YciA is a bacterial acyl-CoA thioester hydrolase, an enzyme that cleaves the bond between an acyl group and coenzyme A. The site we will look at lay along an exposed strand of its sheet, with nearby helix and loop residues filling out the surface. The binder was a 70-residue minibinder. Every structure and outcome here came from computational prediction, and none was tested at the bench.

The target sequence: MTDANTIHPRGTMILRTLAMPADTNPNGDIFGGWIMAQMDIAGGIMAKEIATGRIVTVAVNGMKFIRPVRVGDVVCCYGEVVKVGKTSITLHLQVWIKPLWQSSDTALRWQVTEADFTYVAIDDNGNKCLLEIAADIHLPPAGAS

The starting binder: GELVIIVPIEGGNLQVHLYEKNGDKLRQLMFVMLSTKFFSEDEILEAVKNNDPDLFEKIKKMVKEAFAAQ

Co-folded model of the target and the binder:
Amino acid sequence: MTDANTIHPRGTMILRTLAMPADTNPNGDIFGGWIMAQMDIAGGIMAKEIATGRIVTVAVNGMKFIRPVRVGDVVCCYGEVVKVGKTSITLHLQVWIKPLWQSSDTALRWQVTEADFTYVAIDDNGNKCLLEIAADIHLPPAGAS
Amino acid sequence: GELVIIVPIEGGNLQVHLYEKNGDKLRQLMFVMLSTKFFSEDEILEAVKNNDPDLFEKIKKMVKEAFAAQ
């Protein structure tokens, strides 16, 4: 099955969270910063499955906020590996929502945002160093271009 | 709504915040972040230009001003 233009999330689900009132701005919308934090957590989980050492987020690129998130939305973060370099990992992350009040019809999921997150390996002094890859990792082919 | 762009350097990261303003309300449209520890000013400008030339033209002076203010 090769359907690069589907309306389904790209990658695998890493994190699923219910948006709660404590995460809202004064207008009742979920903070964009909270969404970014969910993406960073999810990306860190996936990146740490690849890397055995310390990593730090150094770039967030292409993040666009397509749709607001409301209290009660089920927030799902999906990720896939885009690139593994000598010192870095770049992941493509997507956030999709499913309103809590809807039936189980999965066709009603909506994309909220997507972005590329880049992590670098660092030593104990915080300086960039070579990436150490976990022994049991099977990396996907370099990007789908 | 009118476009609002803020380009701070916070916590060692150059950030681009893009909003649409409607009255007193802001809606976030876009976010970009690059570490200033791991990327120079020139590398940041080149990265933005390659990724989003229209954004680059809007923010290039603001990026230079942010670095100059450090």
């Amino acid at each position: 099955m090769t359907d690069a233009n589907t309306i389904h999330p790209r990658g695998t689900m890493i994190l699923r969270t219910l948006a709660m009132p404590a995460d809202t701005n004064p207008n009742g919308d979920i903070f964009g910063g909270w969404i970014m934090a969910q993406m960073d957590i999810a990306g860190g989980i996936m990146a740490k499955e690849i890397a055995t050492g310390r990593i730090v987020t150094v770039a967030v690129n292409g993040m666009k906020f397509i749709r607001p998130v409301r209290v009660g939305d089920v927030v799902c973060c999906y990720g896939e590996v885009v690139k593994v370099g000598k010192t870095s990992i770049t992941l493509h992350l997507q956030v999709w929502i499913k309103p809590l009040w809807q039936s189980s019809d999965t066709a009603l999921r909506w994309q909220v945002t997507e972005a590329d997150f880049t992590y670098v390996a660092i030593d104990d002094n915080g300086n960039k160093c070579l990436l150490e890859i976990a022994a049991d990792i099977h990396l996907p082919p370099a990007g789908a271009s | 709504g009118e476009l609002v762009i803020i380009v701070p350097i916070e916590g060692g990261n150059l950030q681009v915040h893009l909003y649409e303003k409607n009255g007193d309300k802001l809606r976030q449209l876009m976010f970009v972040m690059l570490s200033t520890k791991f990327f120079s000013e020139d590398e940041i400008l080149e990265a933005v230009k390659n990724n989003d030339p229209d954004l680059f033209e809007k923010i290039k002076k603001m990026v230079k001003e942010a670095f100059a203010a450090q």

In the starting model, the binder's fourth strand ran alongside the target's strand, with backbone hydrogen bonds from binder L29, F31, M33 and S35 to target F65, M63, V60 and V58, respectively. In the loop that followed, binder K37, F38 and F39 touched the target, and N51 reached across from the binder's first helix. Each mutant was made from the running best and compared with it.

## Mutant 1: F38L

We begin with F38L, which ranked far worse than the starting design. The binder's F38 sat in the loop after the fourth strand, resting against target V56, V58, V120 and K128. With leucine, the prediction could not place the binder reliably, so there were no new contacts to read. Leucine is hydrophobic too, but it is smaller and lacks a flat ring, and it probably covered this valine-rich patch less well.

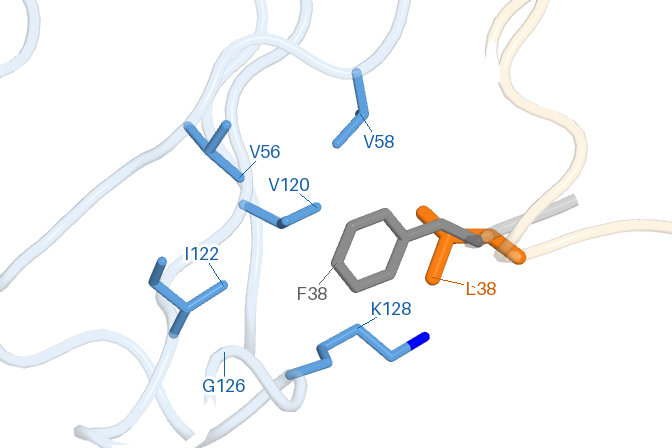
F38L, with the mutant laid onto the earlier pose, showing the old side chain in gray, the new one in orange and target residues, including V56, V58, V120 and K128, in blue. Each close-up shows one of several predicted models, with close polar atoms joined by dashes; only those that persist from model to model count as bonds in the text.

## Mutant 2: L29V

L29V came out about level in the prediction, so the starting design stayed. Binder position 29, on the fourth strand, made a backbone hydrogen bond to target F65 with either residue. That bond needs no particular side chain, and valine is very comfortable in a strand, which may be why the swap mattered so little.

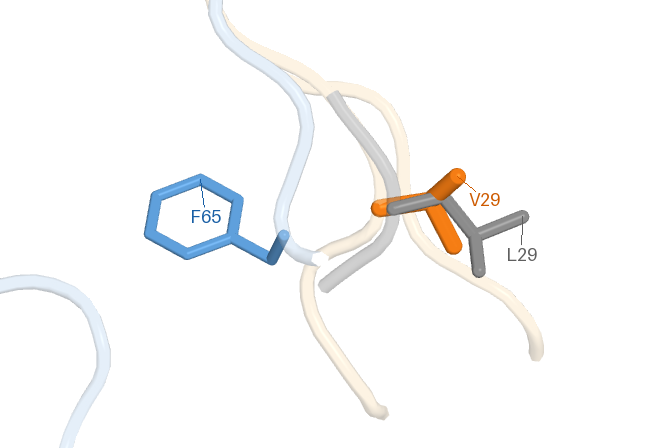
L29V beside target F65.

## Mutant 3: N51K

By the score, N51K was about equal to the running best and was not kept. From the binder's first helix, N51 had hydrogen-bonded to target N61 and packed against it, whereas the lysine only grazed that residue. Two asparagine amides make natural partners, yet losing this pairing had no clear cost. It seems to have been a dispensable contact in this design.

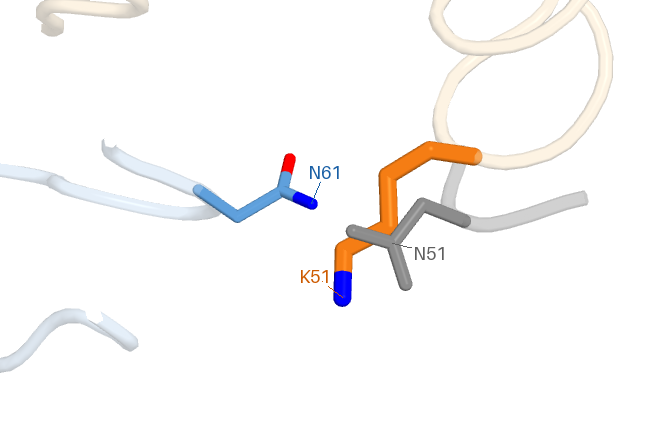
N51K and target N61.

## Mutant 4: V32A

The V32A mutant came out far behind in the prediction. On the binder's fourth strand, V32 had only brushed target V60, N61 and G62, and alanine kept just a faint touch on V60. Elsewhere, binder M30 lost its packing on target K64, and binder K37 lost its hydrogen bond to the backbone of target G126.

Why so large an effect from so light a contact? Valine favors a strand much more than alanine does, so one reading is that it helped hold the binder's strand in shape, supporting contacts on either side.

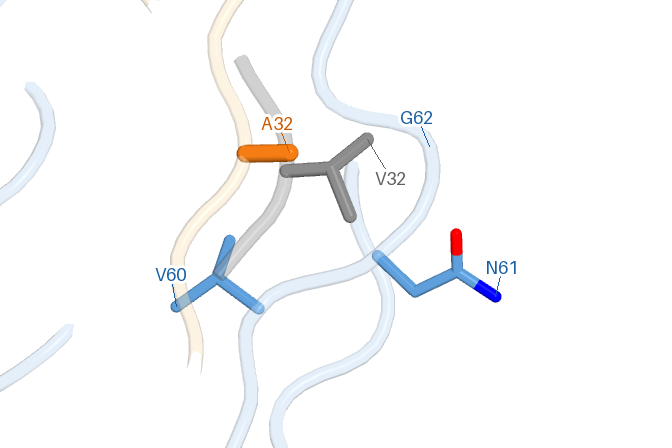
V32A near target V60, N61 and G62.

## Mutant 5: K37G

K37G was inferior by the score, and by a wide margin. The binder's loop residue K37 had formed a hydrogen bond to the backbone of target G126, and the glycine mutant gave no dependable binding pose. Glycine removes the side chain and also makes the backbone more flexible, here right next to binder F38. Either change could have done the damage, and this mutant did not separate them.

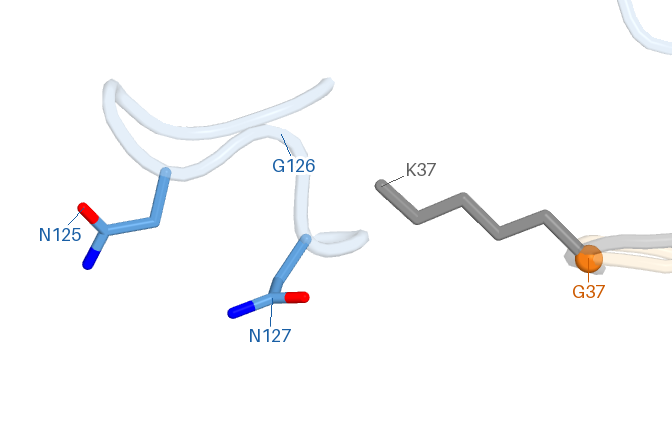
K37G laid onto the earlier pose, by target N125, G126 and N127.

## Mutant 6: F38H

F38H ranked far worse than the running best. Where the binder's phenylalanine had lain on target V56, V58, V120 and K128, histidine left the placement of the binder uncertain. Histidine is aromatic, but its ring is smaller and carries polar nitrogens, for which valine side chains offer no partners. A ring alone was apparently not enough.

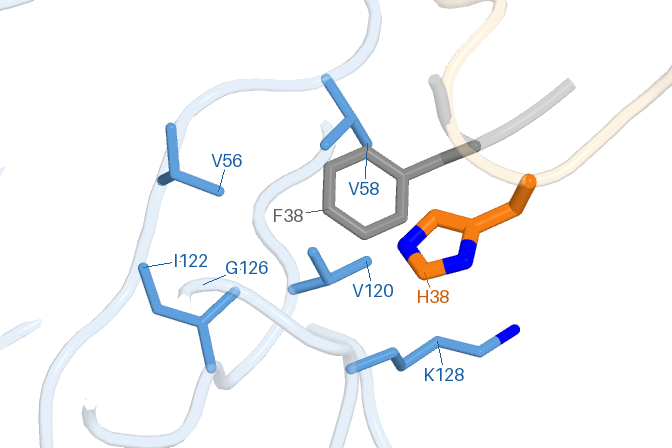
F38H laid onto the earlier pose, among target residues including V56, V58, V120 and K128.

## Mutant 7: M33E

With M33E, the design fell far behind in the prediction. Binder M33, in the middle of the paired strand, had packed along target T57, V58, A59 and V60 while its backbone bonded to V60. No trustworthy pose emerged for the mutant. Glutamate could in principle make the same backbone bond, so the likelier trouble was a charged group pressed against a largely nonpolar stretch.

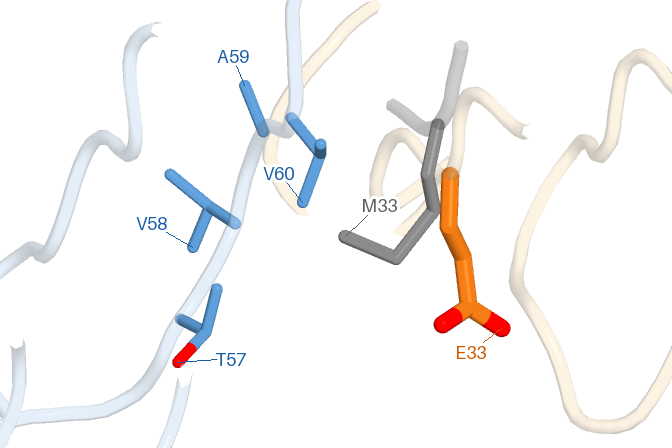
M33E laid onto the earlier pose, along target T57, V58, A59 and V60.

## Mutant 8: F38M

F38M proved far inferior by the score. The contacts of the binder's ring with target V56, V58, V120 and K128 again gave way to an unresolved pose. Methionine is nonpolar and flexible enough to fit many pockets, but it has no broad, rigid face. Taken with leucine and histidine, it suggested that this patch needed size, flatness and hydrophobicity together.

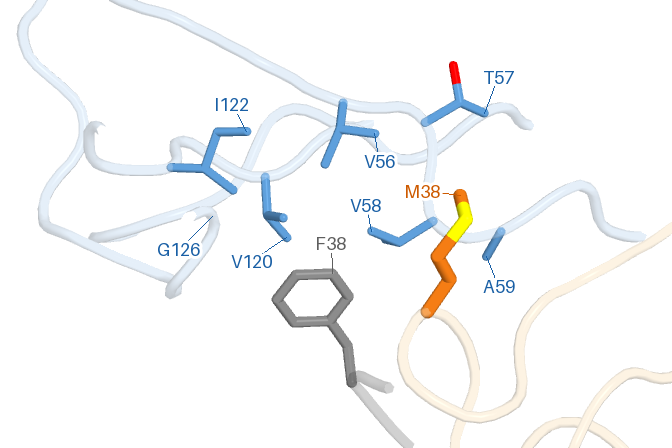
F38M laid onto the earlier pose, with target residues including V56, V58, V120 and I122.

## Mutant 9: L29D

L29D ranked far worse, and the starting design remained the running best. Binder L29 had joined target F65 through the backbone, but with aspartate the binder had no convincing placement. Aspartate is a poor strand former, and its short side chain can compete for nearby backbone hydrogen bonds. It may have frayed this end of the pairing, although its charge was also a possible cause at this stage.

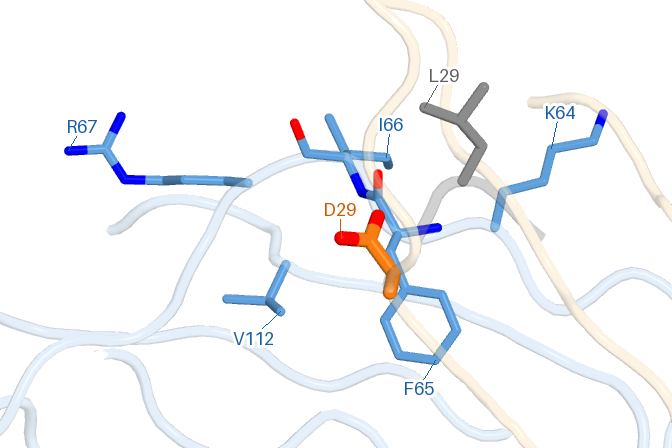
L29D laid onto the earlier pose, near target K64, F65, I66, R67 and V112.

## Mutant 10: F56W

F56W came out ahead in the prediction and became the running best. Position 56 lay in the binder's second helix, and neither ring made steady contact with the target. The differences appeared elsewhere: binder F39 gained packing on target A59, binder N51 gained a hydrogen bond to the backbone of target G62, and binder M30 lost its packing on target K64. The larger ring may have adjusted the binder's internal packing and so the face it presented, but that is an inference.

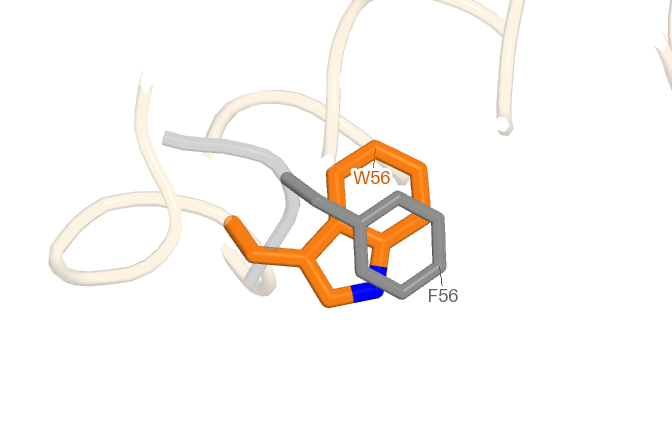
F56W in the binder, with no target residue close enough to be drawn.

## Mutant 11: L29N

L29N ranked worse than the running best, which now carried F56W. The backbone hydrogen bond from binder position 29 to target F65 survived, so the contacts did not explain the drop. Asparagine shares aspartate's short, polar shape and low liking for strands, but has no charge. That pointed toward strand preference as a common cause.

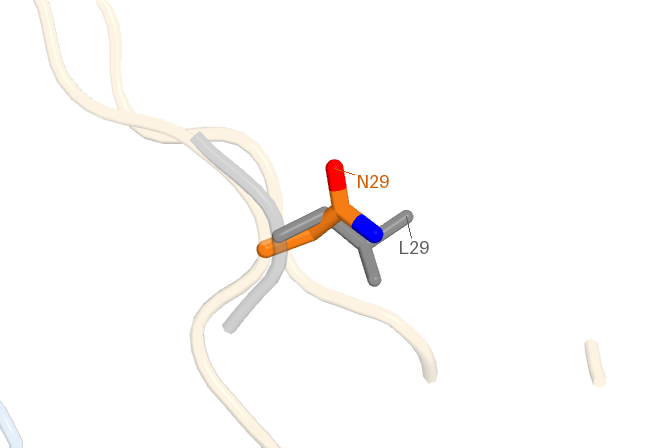
L29N in the binder, with no target residue close enough to be drawn.

## Mutant 12: L34Y

L34Y was superior by the score and was carried forward alongside F56W. On the binder's fourth strand, leucine had hardly reached target V58 and A59, while tyrosine packed on A59. Binder M30 also regained its packing on target K64, and binder N51 packed on target N61 while giving up its bond to the G62 backbone. Alanine's small side chain leaves room for a neighbor's ring, and tyrosine suits a strand, so better coverage of that spot is a plausible explanation.

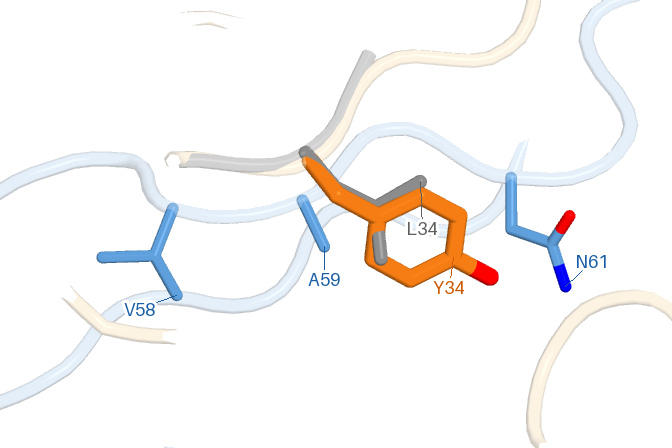
L34Y beside target V58, A59 and N61.

## Mutant 13: F38L

F38L, this time on the F56W + L34Y background, came out far behind in the prediction. Here we do have a pose to inspect. Binder F38 had touched target V56, V58, V120, I122 and K128, and leucine retained only V58 and V120. Its neighbors suffered too, with binder K37 losing its bond to the target G126 backbone and binder F39 losing target A59.

Binder M33 gained packing on target T57, and binder Y34 a hydrogen bond to target N61, but these evidently did not compensate. The phenyl ring seems to have seated the whole loop.

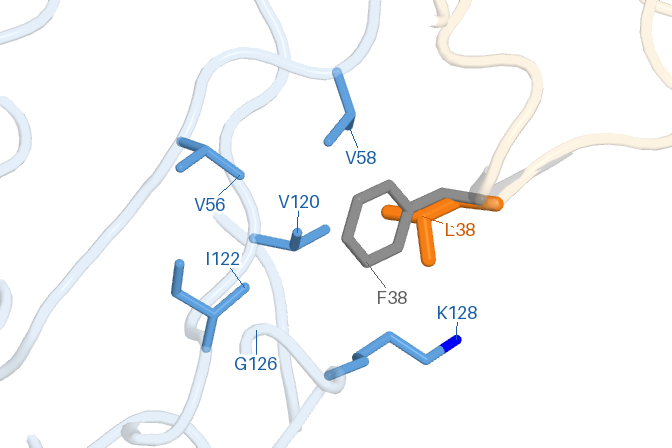
F38L among target V56, V58, V120, I122, G126 and K128.

## Mutant 14: F38E

By the score, F38E was far inferior to the running best. The binder's phenylalanine had spanned target V56, V58, V120, I122 and K128, and with glutamate the model settled on no reliable pose. A carboxylate might in principle pair with the target's lysine, but the rest of this patch was hydrophobic. Losing the ring and bringing a charge onto that surface were probably both costly.

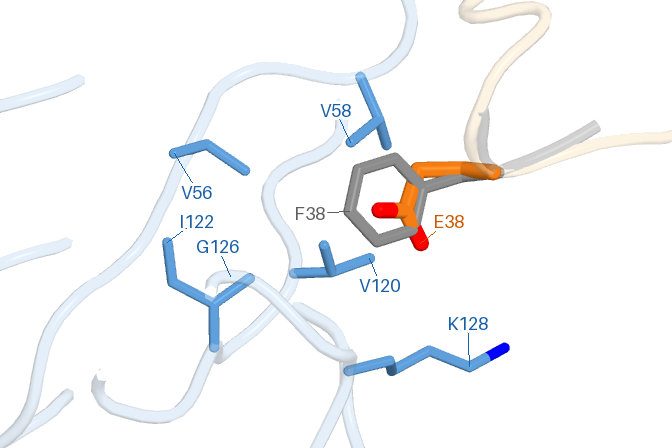
F38E laid onto the earlier pose, with target residues including V56, V58, V120, I122 and K128.

## Mutant 15: D52F

D52F ranked better and joined F56W + L34Y in the running best. This binder loop position had no lasting contact with the target as either residue. Around it, binder V32 now packed on target N61, binder Y34 hydrogen-bonded to N61, and binder N51 recovered its bond to the target G62 backbone. Packing was lost between binder M30 and target K64, and between binder N51 and target N61. The effect was presumably indirect, perhaps through the new ring repositioning the adjacent N51 and its surroundings.

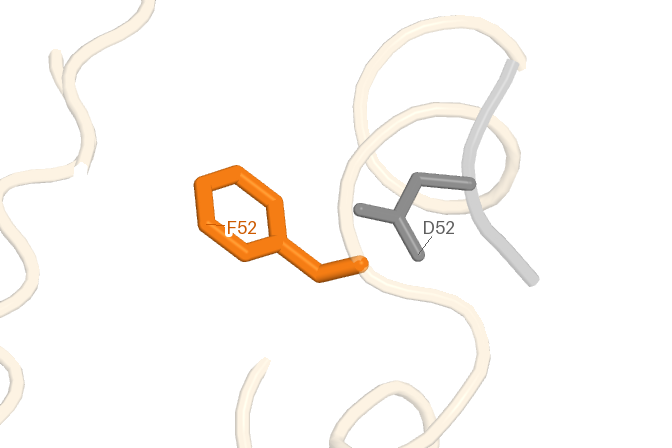
D52F, with the old binder laid onto the new pose and no target residue close enough to be drawn.

## Mutant 16: S35E

S35E ranked about the same as the running best and was left aside. At the end of the binder's fourth strand, both serine and glutamate bonded to target V58 through the backbone and packed against it. The same charged residue had been very costly at binder positions 33 and 38, so perhaps here its tip could stay in the solvent.

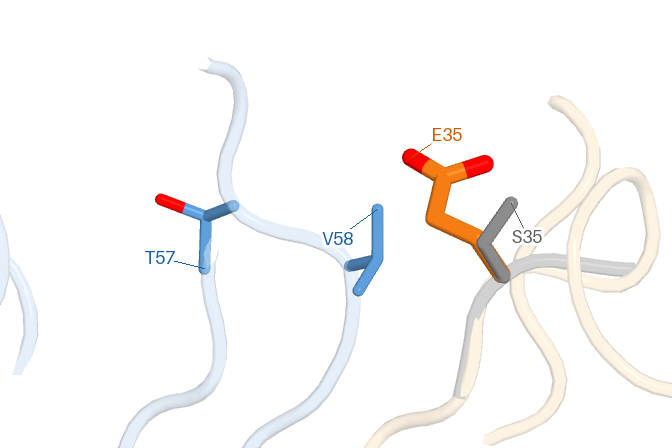
S35E next to target T57 and V58.

## Mutant 17: L29E

L29E finished roughly even in the prediction, leaving the running best unchanged. The binder's backbone bond to target F65 held once more. So negative charge alone was unlikely to explain the aspartate result, though the backgrounds differed. Leucine, valine and glutamate all generally sit in a strand more readily than aspartate or asparagine, which fits everything tried at this position.

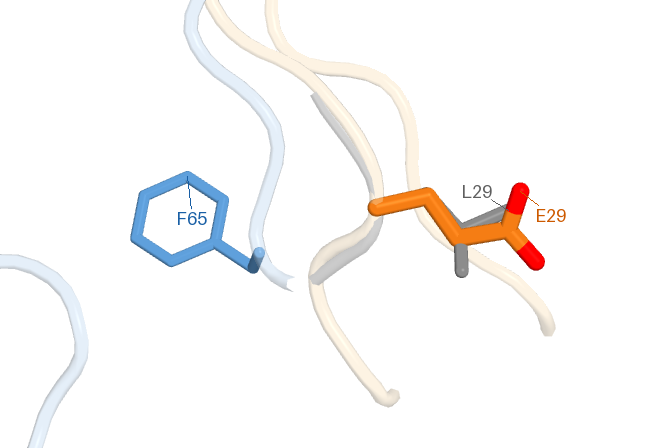
L29E beside target F65.

## Mutant 18: R27W

R27W was neither clearly superior nor inferior by the score, and it was not adopted. On the binder's fourth strand, arginine had only skimmed target F65, whereas tryptophan packed on target F65, R67 and P68. An indole ring suits aromatic, arginine and proline neighbors, yet the added contact brought no clear gain. Possibly this outer edge of the site contributed little to holding the pose.

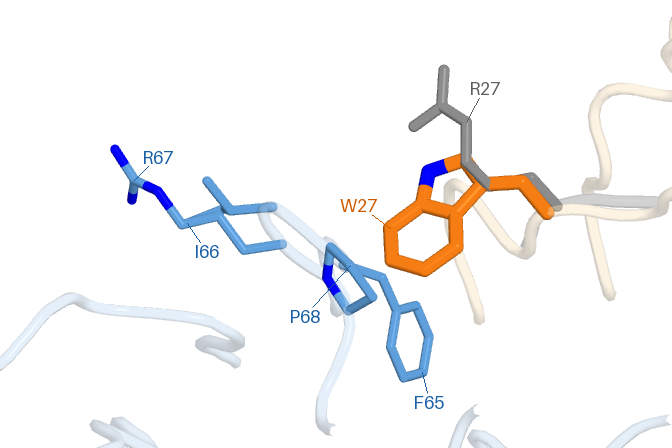
R27W with target F65, I66, R67 and P68.

## The final design

The best design overall was F56W + L34Y + D52F. It ranked far better than the start, and its interface was predicted with confidence. Of those mutations, only L34Y was in steady contact with the target.

Its sequence: GELVIIVPIEGGNLQVHLYEKNGDKLRQLMFVMYSTKFFSEDEILEAVKNNFPDLWEKIKKMVKEAFAAQ

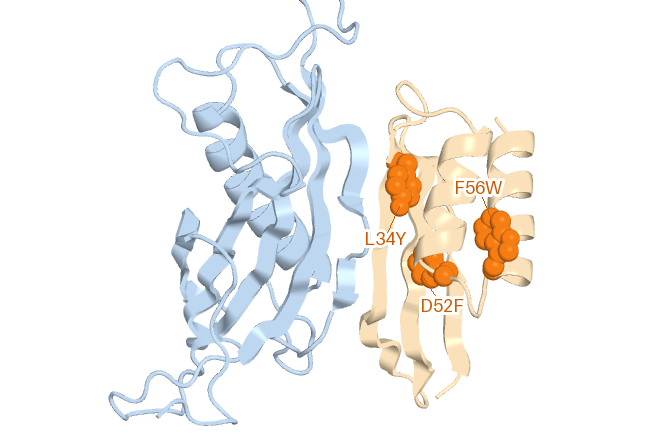
The whole final complex, with the target in pale blue, the binder in pale orange and the side chains that differ from the start as orange spheres.

So what did this target want? The predictions favored a binder strand paired through its backbone with target V58, V60, M63 and F65. Along that strand, they favored valine over alanine at binder position 32, nonpolar methionine over glutamate at 33, and tyrosine at 34 to cover target A59 and reach N61. Binder F31, on target M36, V60 and M63, and binder F39, on target V58 and A59, were also part of the final interface, but neither was varied.

The clearest preference was for phenylalanine at binder position 38, over target V56, V58, V120, I122 and K128, with lysine at 37 bonding to the target G126 backbone. Binder positions 27, 35 and 51 tolerated the one replacement each received, and 29 accepted leucine, valine or glutamate. Away from the target, the predictions favored phenylalanine at binder position 52 and tryptophan at 56. What they argued against was aspartate or asparagine at 29, alanine at 32, glutamate at 33, glycine at 37, and any smaller, non-aromatic or polar stand-in for the ring at 38.